# Shaping a nanobody against a PqqD family protein

Our target is a PqqD family protein from a Bdellovibrionales bacterium. The site we are looking at combines β-strands, neighbouring helices and a short stretch of loop.

Here is the target sequence: MWKQHKDVVTQENKEGAFLLHMQTGVYFGLDEVGKIIWSQLKNSCNTKDIYEFIASSYNIPIHQAKSDTLEFIQHLQENELIVEEL

And here is our starting nanobody: QVQLQESGGGLVQAGGSLRLSCAASGSISNIIENGWYRQAPGKQRELLASITSGGTINYADSVKDRFTISRDNAKNTVYLQINSLKPEDTAVYYCNSILDFNASFYAIYWGQGTQVTVSS

This is the structural model for those sequences.
């Protein structure tokens, strides 16, 4: 469904990650949860598998994980950080 | 997207002053912090001053007695007043804006920079 854009450079650390979109020149910061979602997108991944993983990993209600994950994915898409794969 | 444009740089004699401006345009409602940095040739970019949306100000020790950051929210512009300039202050001066979208995700936008050259 979604995958990291090929021109985004990622630098991870234990607290999160920094991203640079090489074409737009914009930097982004992710906290630990954002880094985990981002890492799921290294390969093509659907959003349901991501938010189910987040809900399980953080022991939070699935509806909250879904809402938060969909919002995060929308921000990634709007900033050209991910691409849709069929 | 946020665009930042620095201005106010130039050539100035030692002991002089400049007022740098950083005008922001675009989707600016989520800006939570603005900063001023400089980078001299062959050196790393260093933080000089920052101001949060709540008005908290921080300065690097090396400049806190000479530099003053301020913000005009009506003009979406952040200023850096740089006084008592020394040749060692010669650098490209950059502003940035940090935008918070949610707890897990923020963006950092940079201007293109303005040159400050201090002659002895």
């Amino acid at each position: 469904m979604w995958k990291q854009h090929k021109d985004v450079v990622t630098q991870e650390n234990k607290e999160g990650a920094f991203l640079l979109h090489m074409q737009t020149g914009v930097y982004f910061g992710l906290d630990e949860v954002g880094k985990i979602i981002w890492s799921q997108l290294k390969n093509s991944c659907n959003t349901k598998d991501i938010y189910e993983f987040i809900a399980s990993s953080y022991n939070i209600p699935i509806h909250q994980a879904k809402s938060d994950t969909l919002e995060f994915i929308q921000h990634l898409q709007e900033n050209e950080l991910i691409v849709e794969e069929l | 997207q946020v665009q930042l444009q620095e201005s106010g740089g130039g050539l100035v004699q030692a002991g002089g002053s400049l007022r740098l401006s950083c005008a922001a345009s675009g989707s600016i409602s989520n800006i939570i912090e603005n900063g001023w940095y400089r980078q001299a040739p062959g050196k790393q970019r260093e933080l000089l001053a920052s101001i949060t949306s709540g008005g908290t100000i921080n300065y690097a020790d090396s400049v806190k007695d000479r530099f003053t950051i301020s913000r005009d929210n009506a003009k979406n512009t952040v200023y850096l007043q740089i006084n008592s300039l020394k040749p060692e202050d010669t650098a490209v001066y950059y502003c940035n804006s940090i935008l918070d979208f949610n707890a897990s995700f923020y963006a950092i936008y940079w201007g293109q920079g303005t040159q400050v050259t201090v002659s002895s």

All structures and binding effects here are computed, and it would take experiments to confirm them. Numbering runs sequentially along each chain, without an antibody scheme. Substitutions are always in the binder, in CDR3 unless noted, and each step is compared with the parent, the best design so far.

## 1. S104T/I108L/Y109N

We begin with a parent that has no reliable placement on the target, so we cannot say what its residues touch. S104T/I108L/Y109N adds a methyl group, moves a branch point and removes an aromatic ring. The result is a predicted loss. The variant cannot be placed either, leaving the cause open.

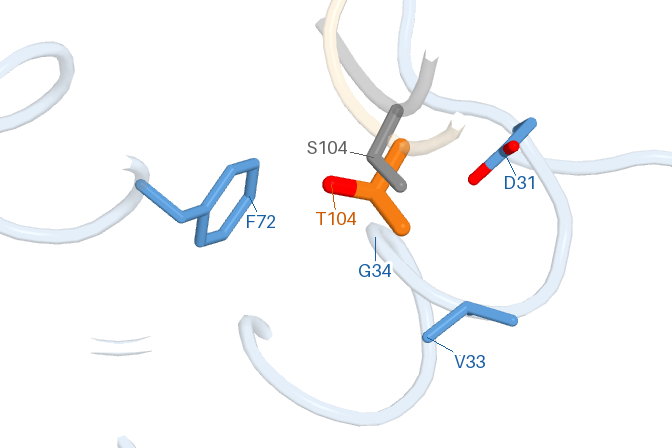
S104T near target D31, V33, G34 and F72, with the old side chain gray, the new one orange and target residues blue. These views use one predicted model apiece and draw its polar contacts as dashes; only those that persist from model to model count as bonds in the text.

## 2. Y106V

Y106V trades a large aromatic residue, with no known partner, for a small branched one. This gives a predicted loss. We still have no dependable binding geometry to explain it, and the tyrosine stays.

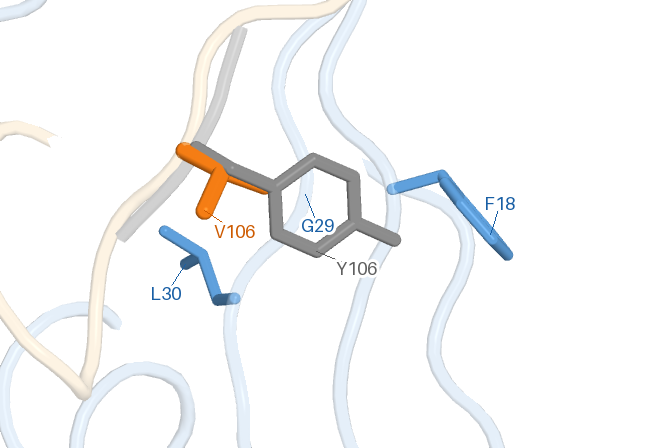
Y106V beside target F18, G29 and L30.

## 3. F101L

F101L keeps this unplaced residue hydrophobic but takes away its ring. Predicted binding is essentially unchanged, and the docking remains uncertain. Leucine seems about as acceptable as phenylalanine here, and we keep the starting parent.

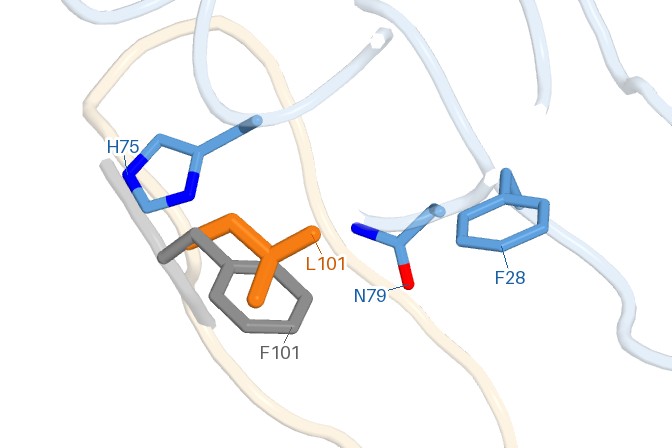
F101L with target F28, H75 and N79.

## 4. F101M/N102R/Y106L

Now F101M/N102R/Y106L replaces two aromatic side chains and adds a positive charge, again with no known contacts to guide us. We get a predicted loss. Without a credible complex we cannot apportion the blame, and all three are dropped.

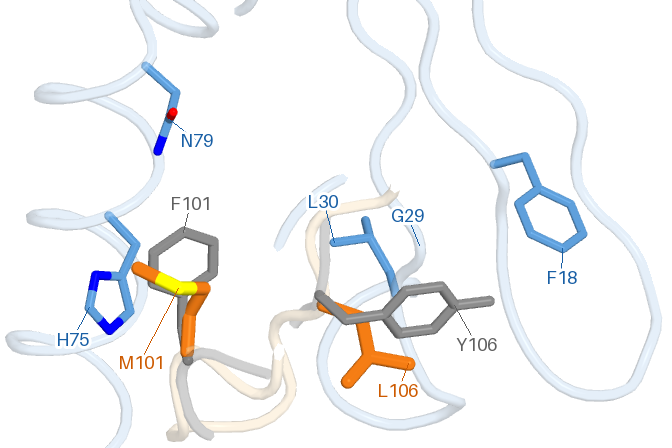
Y106L and F101M near target F18, G29, L30, H75 and N79.

## 5. F105Y

What about a single hydroxyl? F105Y adds one to a ring whose surroundings are unknown. The answer is a predicted loss, still without a settled position on the target. Perhaps extra polarity or size is unwelcome here; the parent stands.

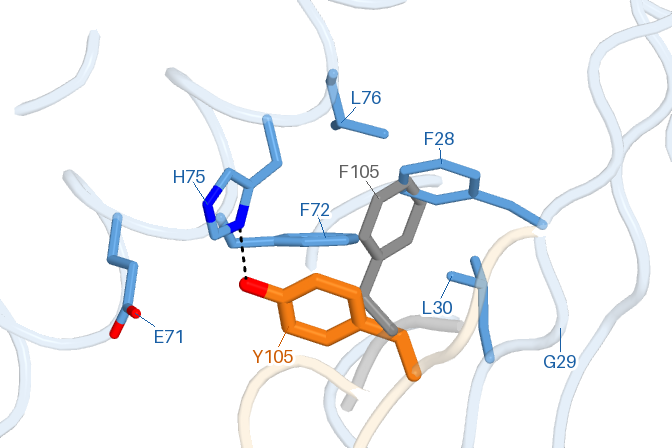
F105Y among target F28, L30, F72, H75 and L76.

## 6. F101S/Y106A/I108V

F101S/Y106A/I108V shrinks three side chains of the same unplaced parent. A predicted loss follows, and we discard the set. Removing so much hydrophobic surface may be costly, though we have no contacts to support that.

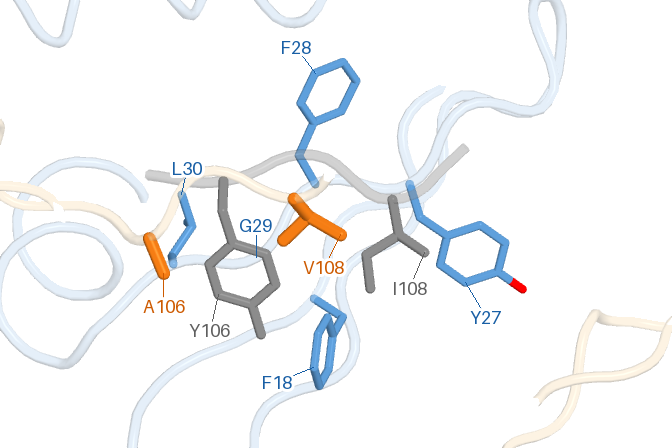
Y106A and I108V alongside target F18, Y27, F28 and G29.

## 7. F101L/A103S/F105L

F101L/A103S/F105L turns two phenylalanines into leucines and an alanine into serine; none has a defined partner yet. This brings a large predicted gain and a new parent.

We can now see an interface. Binder L105 nestles among target F28, L30, F72, H75 and L76, a largely hydrophobic pocket between strand and helix. Binder L101 rests on target F28, with its backbone hydrogen-bonded to target H75, while binder S103 only grazes target D31. Leucine's fit in the pocket is a tempting explanation, since F101L alone was neutral, but we cannot separate it from A103S or a combined effect.

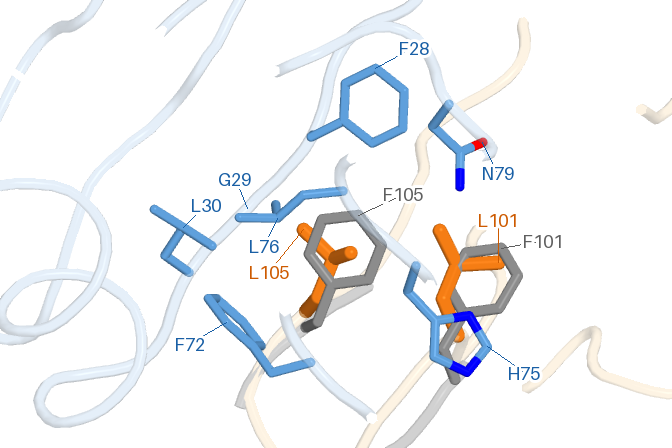
F105L and F101L with target F28, L30, F72, H75 and L76.

## 8. L101P/L105S/Y106T

L101P/L105S/Y106T changes the leucine on target F28, the leucine in the pocket, and a tyrosine that lies against target G29 and pairs with its backbone. The predicted loss is large, and the defined complex disappears. Serine probably leaves the pocket underfilled, and proline may distort the loop. We keep the parent.

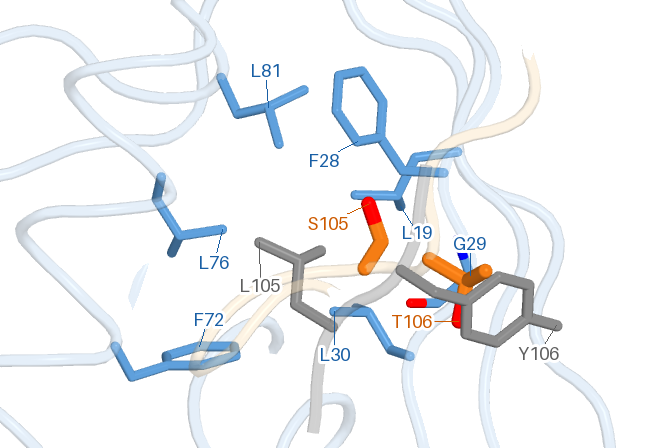
L105S and Y106T, laid onto the parent's pose, near target F28, G29, L30, F72 and L76.

## 9. N102I/S104V/Y106R

Consider N102I/S104V/Y106R. Binder N102 hydrogen-bonds to target E71 and leans on target H75. Binder S104 pairs with the backbone of target D31, makes a further hydrogen bond to that residue and touches target F72; binder Y106 pairs with target G29.

We see a large predicted loss, with no reliable docking, and reject the set. Hydrophobic replacements for two polar residues may suit these acidic neighbours poorly, though arginine could contribute.

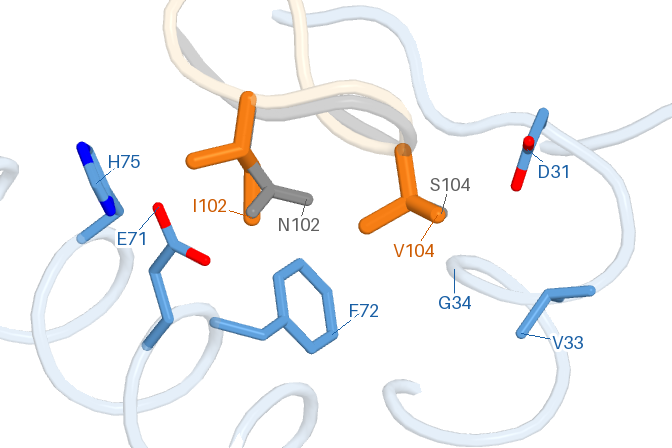
S104V and N102I near target D31, E71, F72 and H75.

## 10. N102T

N102T changes only the asparagine that meets target E71 and H75. Here we have a predicted gain, and this becomes the parent. Threonine keeps the hydrogen bond to target E71 and now sits against target E71, F72 and H75. Its hydroxyl and methyl plausibly suit a helix face that is part acidic, part aromatic.

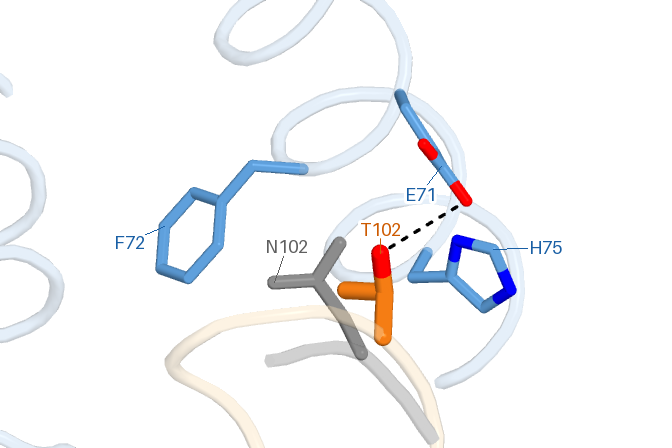
N102T against target E71, F72 and H75.

## 11. S103R/L105I/Y106P

S103R/L105I/Y106P alters a serine that now brushes target F72, the pocket leucine, and the partner of target G29. The outcome is a large predicted loss, with no trustworthy placement, so the parent stays. Proline lacks the amide hydrogen used in strand pairing, making it a likely culprit, but isoleucine's shape or arginine's bulk may also matter.

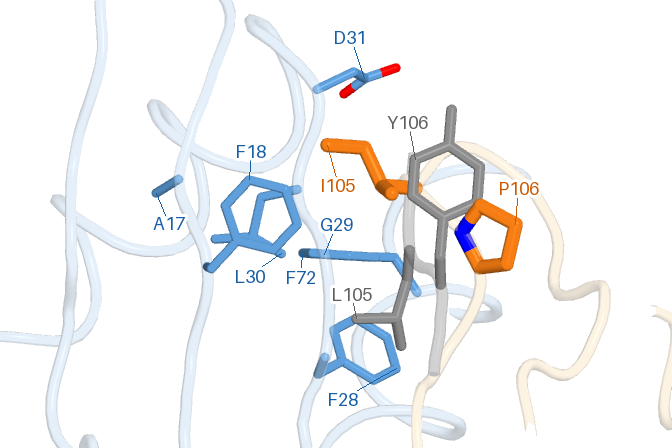
L105I and Y106P with target F28, G29, L30 and F72.

## 12. L101D/Y106N/Y109F

In L101D/Y106N/Y109F, the outgoing leucine contacts target F28 and H75, and the tyrosines contact target G29 and V26, respectively. This produces a large predicted loss and an unresolved complex, so nothing carries forward. A carboxylate may be a poor neighbour for target F28, although that substitution is not isolated.

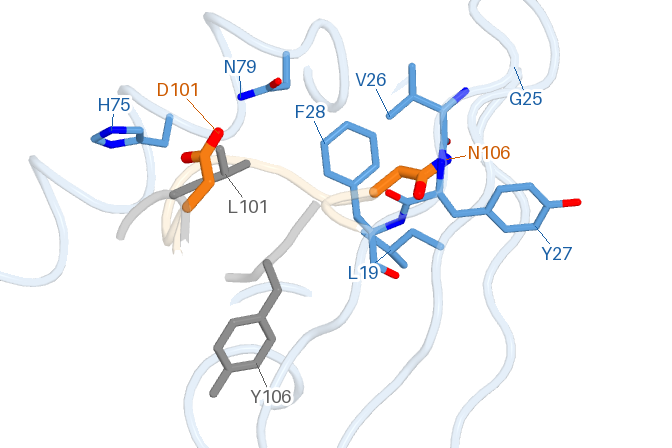
Y106N and L101D, superimposed on the parent's pose, near target Y27, F28, H75 and N79.

## 13. S103G/L105F/I108V

S103G/L105F/I108V trims the serine near target F72, enlarges the pocket residue, and shortens an isoleucine lying on target F18 and Y27. A large predicted loss leaves the parent in place.

Phenylalanine still occupies the pocket, even reaching target L81, and binder L101 gains packing against target H75. But binder T102 loses its hydrogen bond to target E71 and its contact with target F72, while binder V108 keeps only the backbone pairing with target Y27. Crowding in the pocket and lost packing on the strands are both plausible causes.

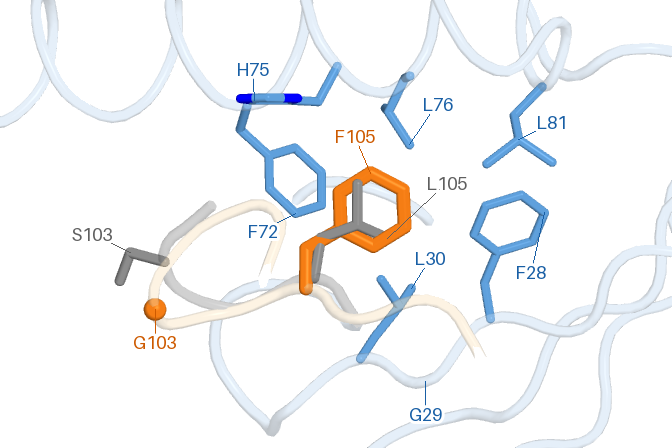
L105F and S103G with target F28, L30, F72, L76 and L81.

## 14. S104Q/Y106Q/A107L

S104Q/Y106Q/A107L places glutamines at the positions paired with target D31 and G29, and enlarges the alanine on target F28. The predicted loss is large, and the set is dropped.

Both backbone pairings survive. Binder Q104 spreads onto target V33 and G34 but gives up serine's additional hydrogen bond to target D31. Binder L101 and T102 also lose their hydrogen bonds to the helix, suggesting that added bulk shifts the loop.

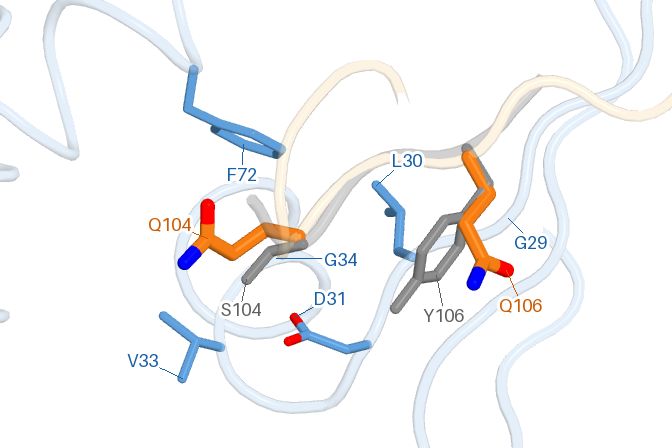
S104Q and Y106Q beside target G29, D31, V33, G34 and F72.

## 15. A107T

A107T gives the alanine on target F28 a branched, polar replacement. It comes out as a predicted loss, even though threonine keeps that contact and adds a hydrogen bond to the backbone of target Y27. The contacts do not explain this; perhaps burying the hydroxyl costs more than the bond returns. Alanine stays.

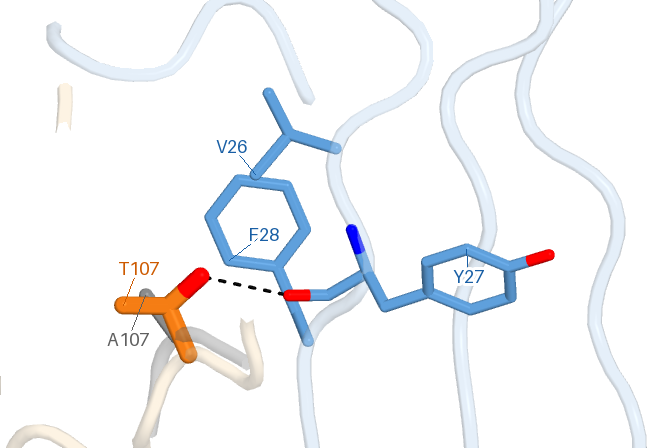
A107T next to target V26, Y27 and F28.

## 16. S103E/Y106E/A107T

S103E/Y106E/A107T combines that threonine on target F28 with glutamates in place of the residues by target F72 and G29. We find a large predicted loss and no dependable complex, and keep the parent. Repulsion from nearby target D31 may compound the cost of threonine.

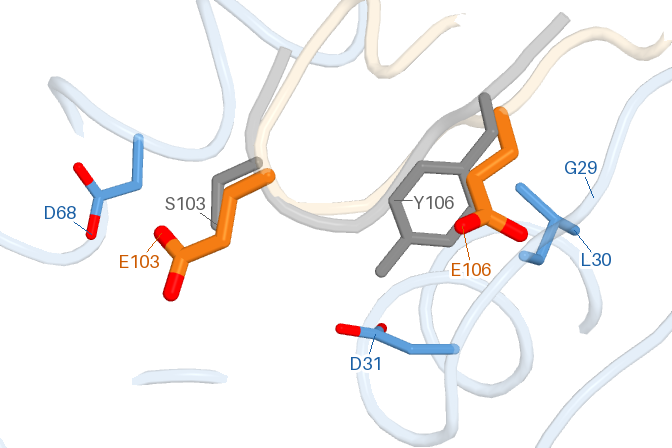
Y106E and S103E, overlaid on the parent's pose, near target G29, L30, D31 and D68.

## 17. I32S/D100P/Y106V

Next comes I32S/D100P/Y106V. Neither binder I32, in CDR1, nor binder D100 touches the target consistently, while binder Y106 pairs with target G29. Together they give a predicted gain, and all three carry forward.

Valine preserves the pairing and packing with target G29; the other two still make no lasting contact. Binder L101 gains packing against target H75, while binder T102 loses its hydrogen bond to target E71 and its contact with target F72. These shifts hardly explain the gain. Proline might stiffen the loop and valine might favor a strand, but remember that Y106V alone gave a predicted loss in the starting design.

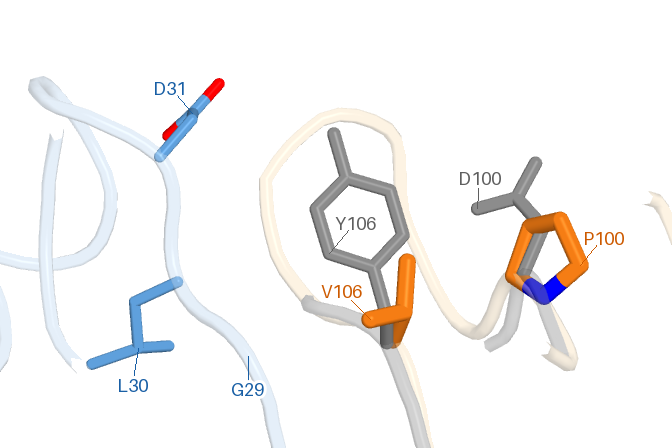
Y106V and D100P with target G29, L30 and D31.

## 18. S104M/V106T/Y109H

S104M/V106T/Y109H replaces the serine bonded to target D31, the valine on target G29 and the tyrosine on target V26. This is a predicted loss, so the parent remains.

Methionine reaches target V33, G34, I37 and D68, but forfeits serine's extra hydrogen bond. Threonine keeps only the backbone pairing, and histidine still meets target V26. The wider reach apparently fails to repay what the set gives up.

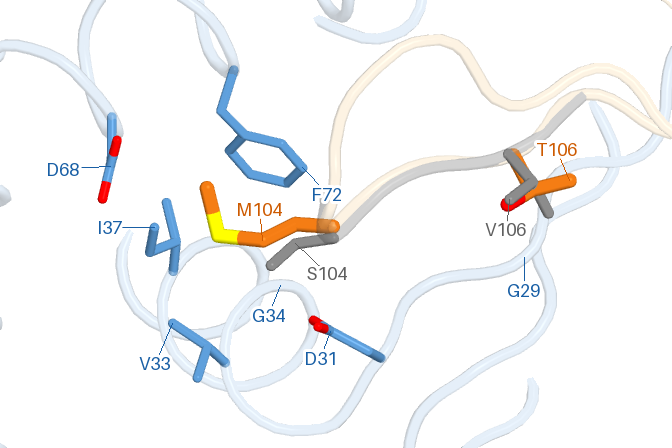
S104M and V106T among target G29, D31, V33, I37 and D68.

## 19. S103T/S104N/L105F

S103T/S104N/L105F enlarges the serine skimming target D31, the serine bonded to it, and the pocket leucine. We get a large predicted loss and retain the parent. Asparagine preserves the hydrogen bonding, and phenylalanine again reaches target L81, so missing contacts are no explanation. As in step 13, the ring may be too bulky, though neither step tests it alone.

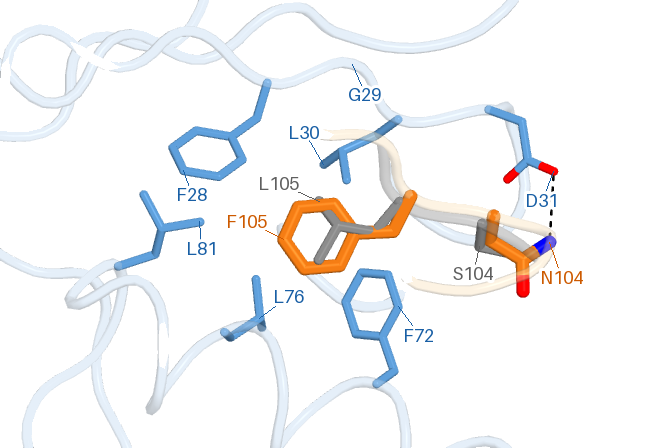
L105F and S104N with target F28, L30, D31, F72 and L81.

## What this target wants

The best design comes from step 17 and carries I32S/D100P/F101L/N102T/A103S/F105L/Y106V. It shows a large predicted gain over the start, with moderate confidence in the modelled interface.

Here is its sequence: QVQLQESGGGLVQAGGSLRLSCAASGSISNISENGWYRQAPGKQRELLASITSGGTINYADSVKDRFTISRDNAKNTVYLQINSLKPEDTAVYYCNSILPLTSSLVAIYWGQGTQVTVSS

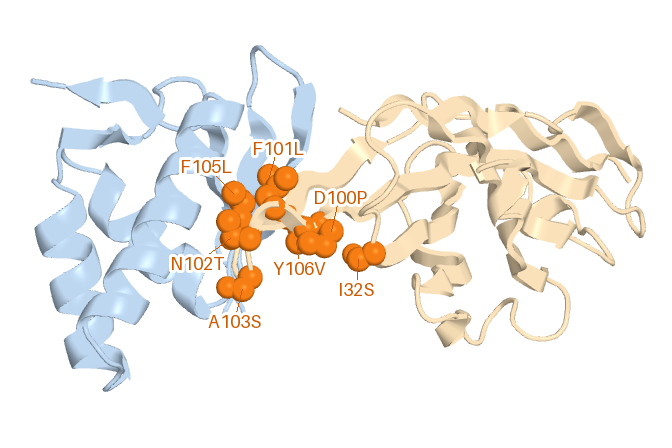
The whole final complex, with the target pale blue, the binder pale orange and side chains that differ from the start as orange spheres.

The predictions favor a CDR3 that runs alongside the target's strand, with the backbones of binder S104, V106 and I108 paired to target D31, G29 and Y27. From that segment, binder L105 fills the hydrophobic pocket between strand and helix. Binder L101 covers target F28 and H75, and the compact T102 meets target E71 and H75. Farther along, binder I108, Y109 and framework W110 lay hydrophobic surface over target F18, V26 and Y27.

On the binder, the predictions also favor a small hydrogen-bonding serine at 104 and alanine at 107, with tyrosine or valine at 106 depending on context. They disfavor sets that put aromatic, polar or β-branched residues at 105, bulk at 104, proline at 106, or charge at 101, 103 or 106. Because those substitutions mostly came in groups, each warning is tentative. Across this site, a close fit that preserves backbone pairing appears to matter more for predicted binding than reaching additional residues.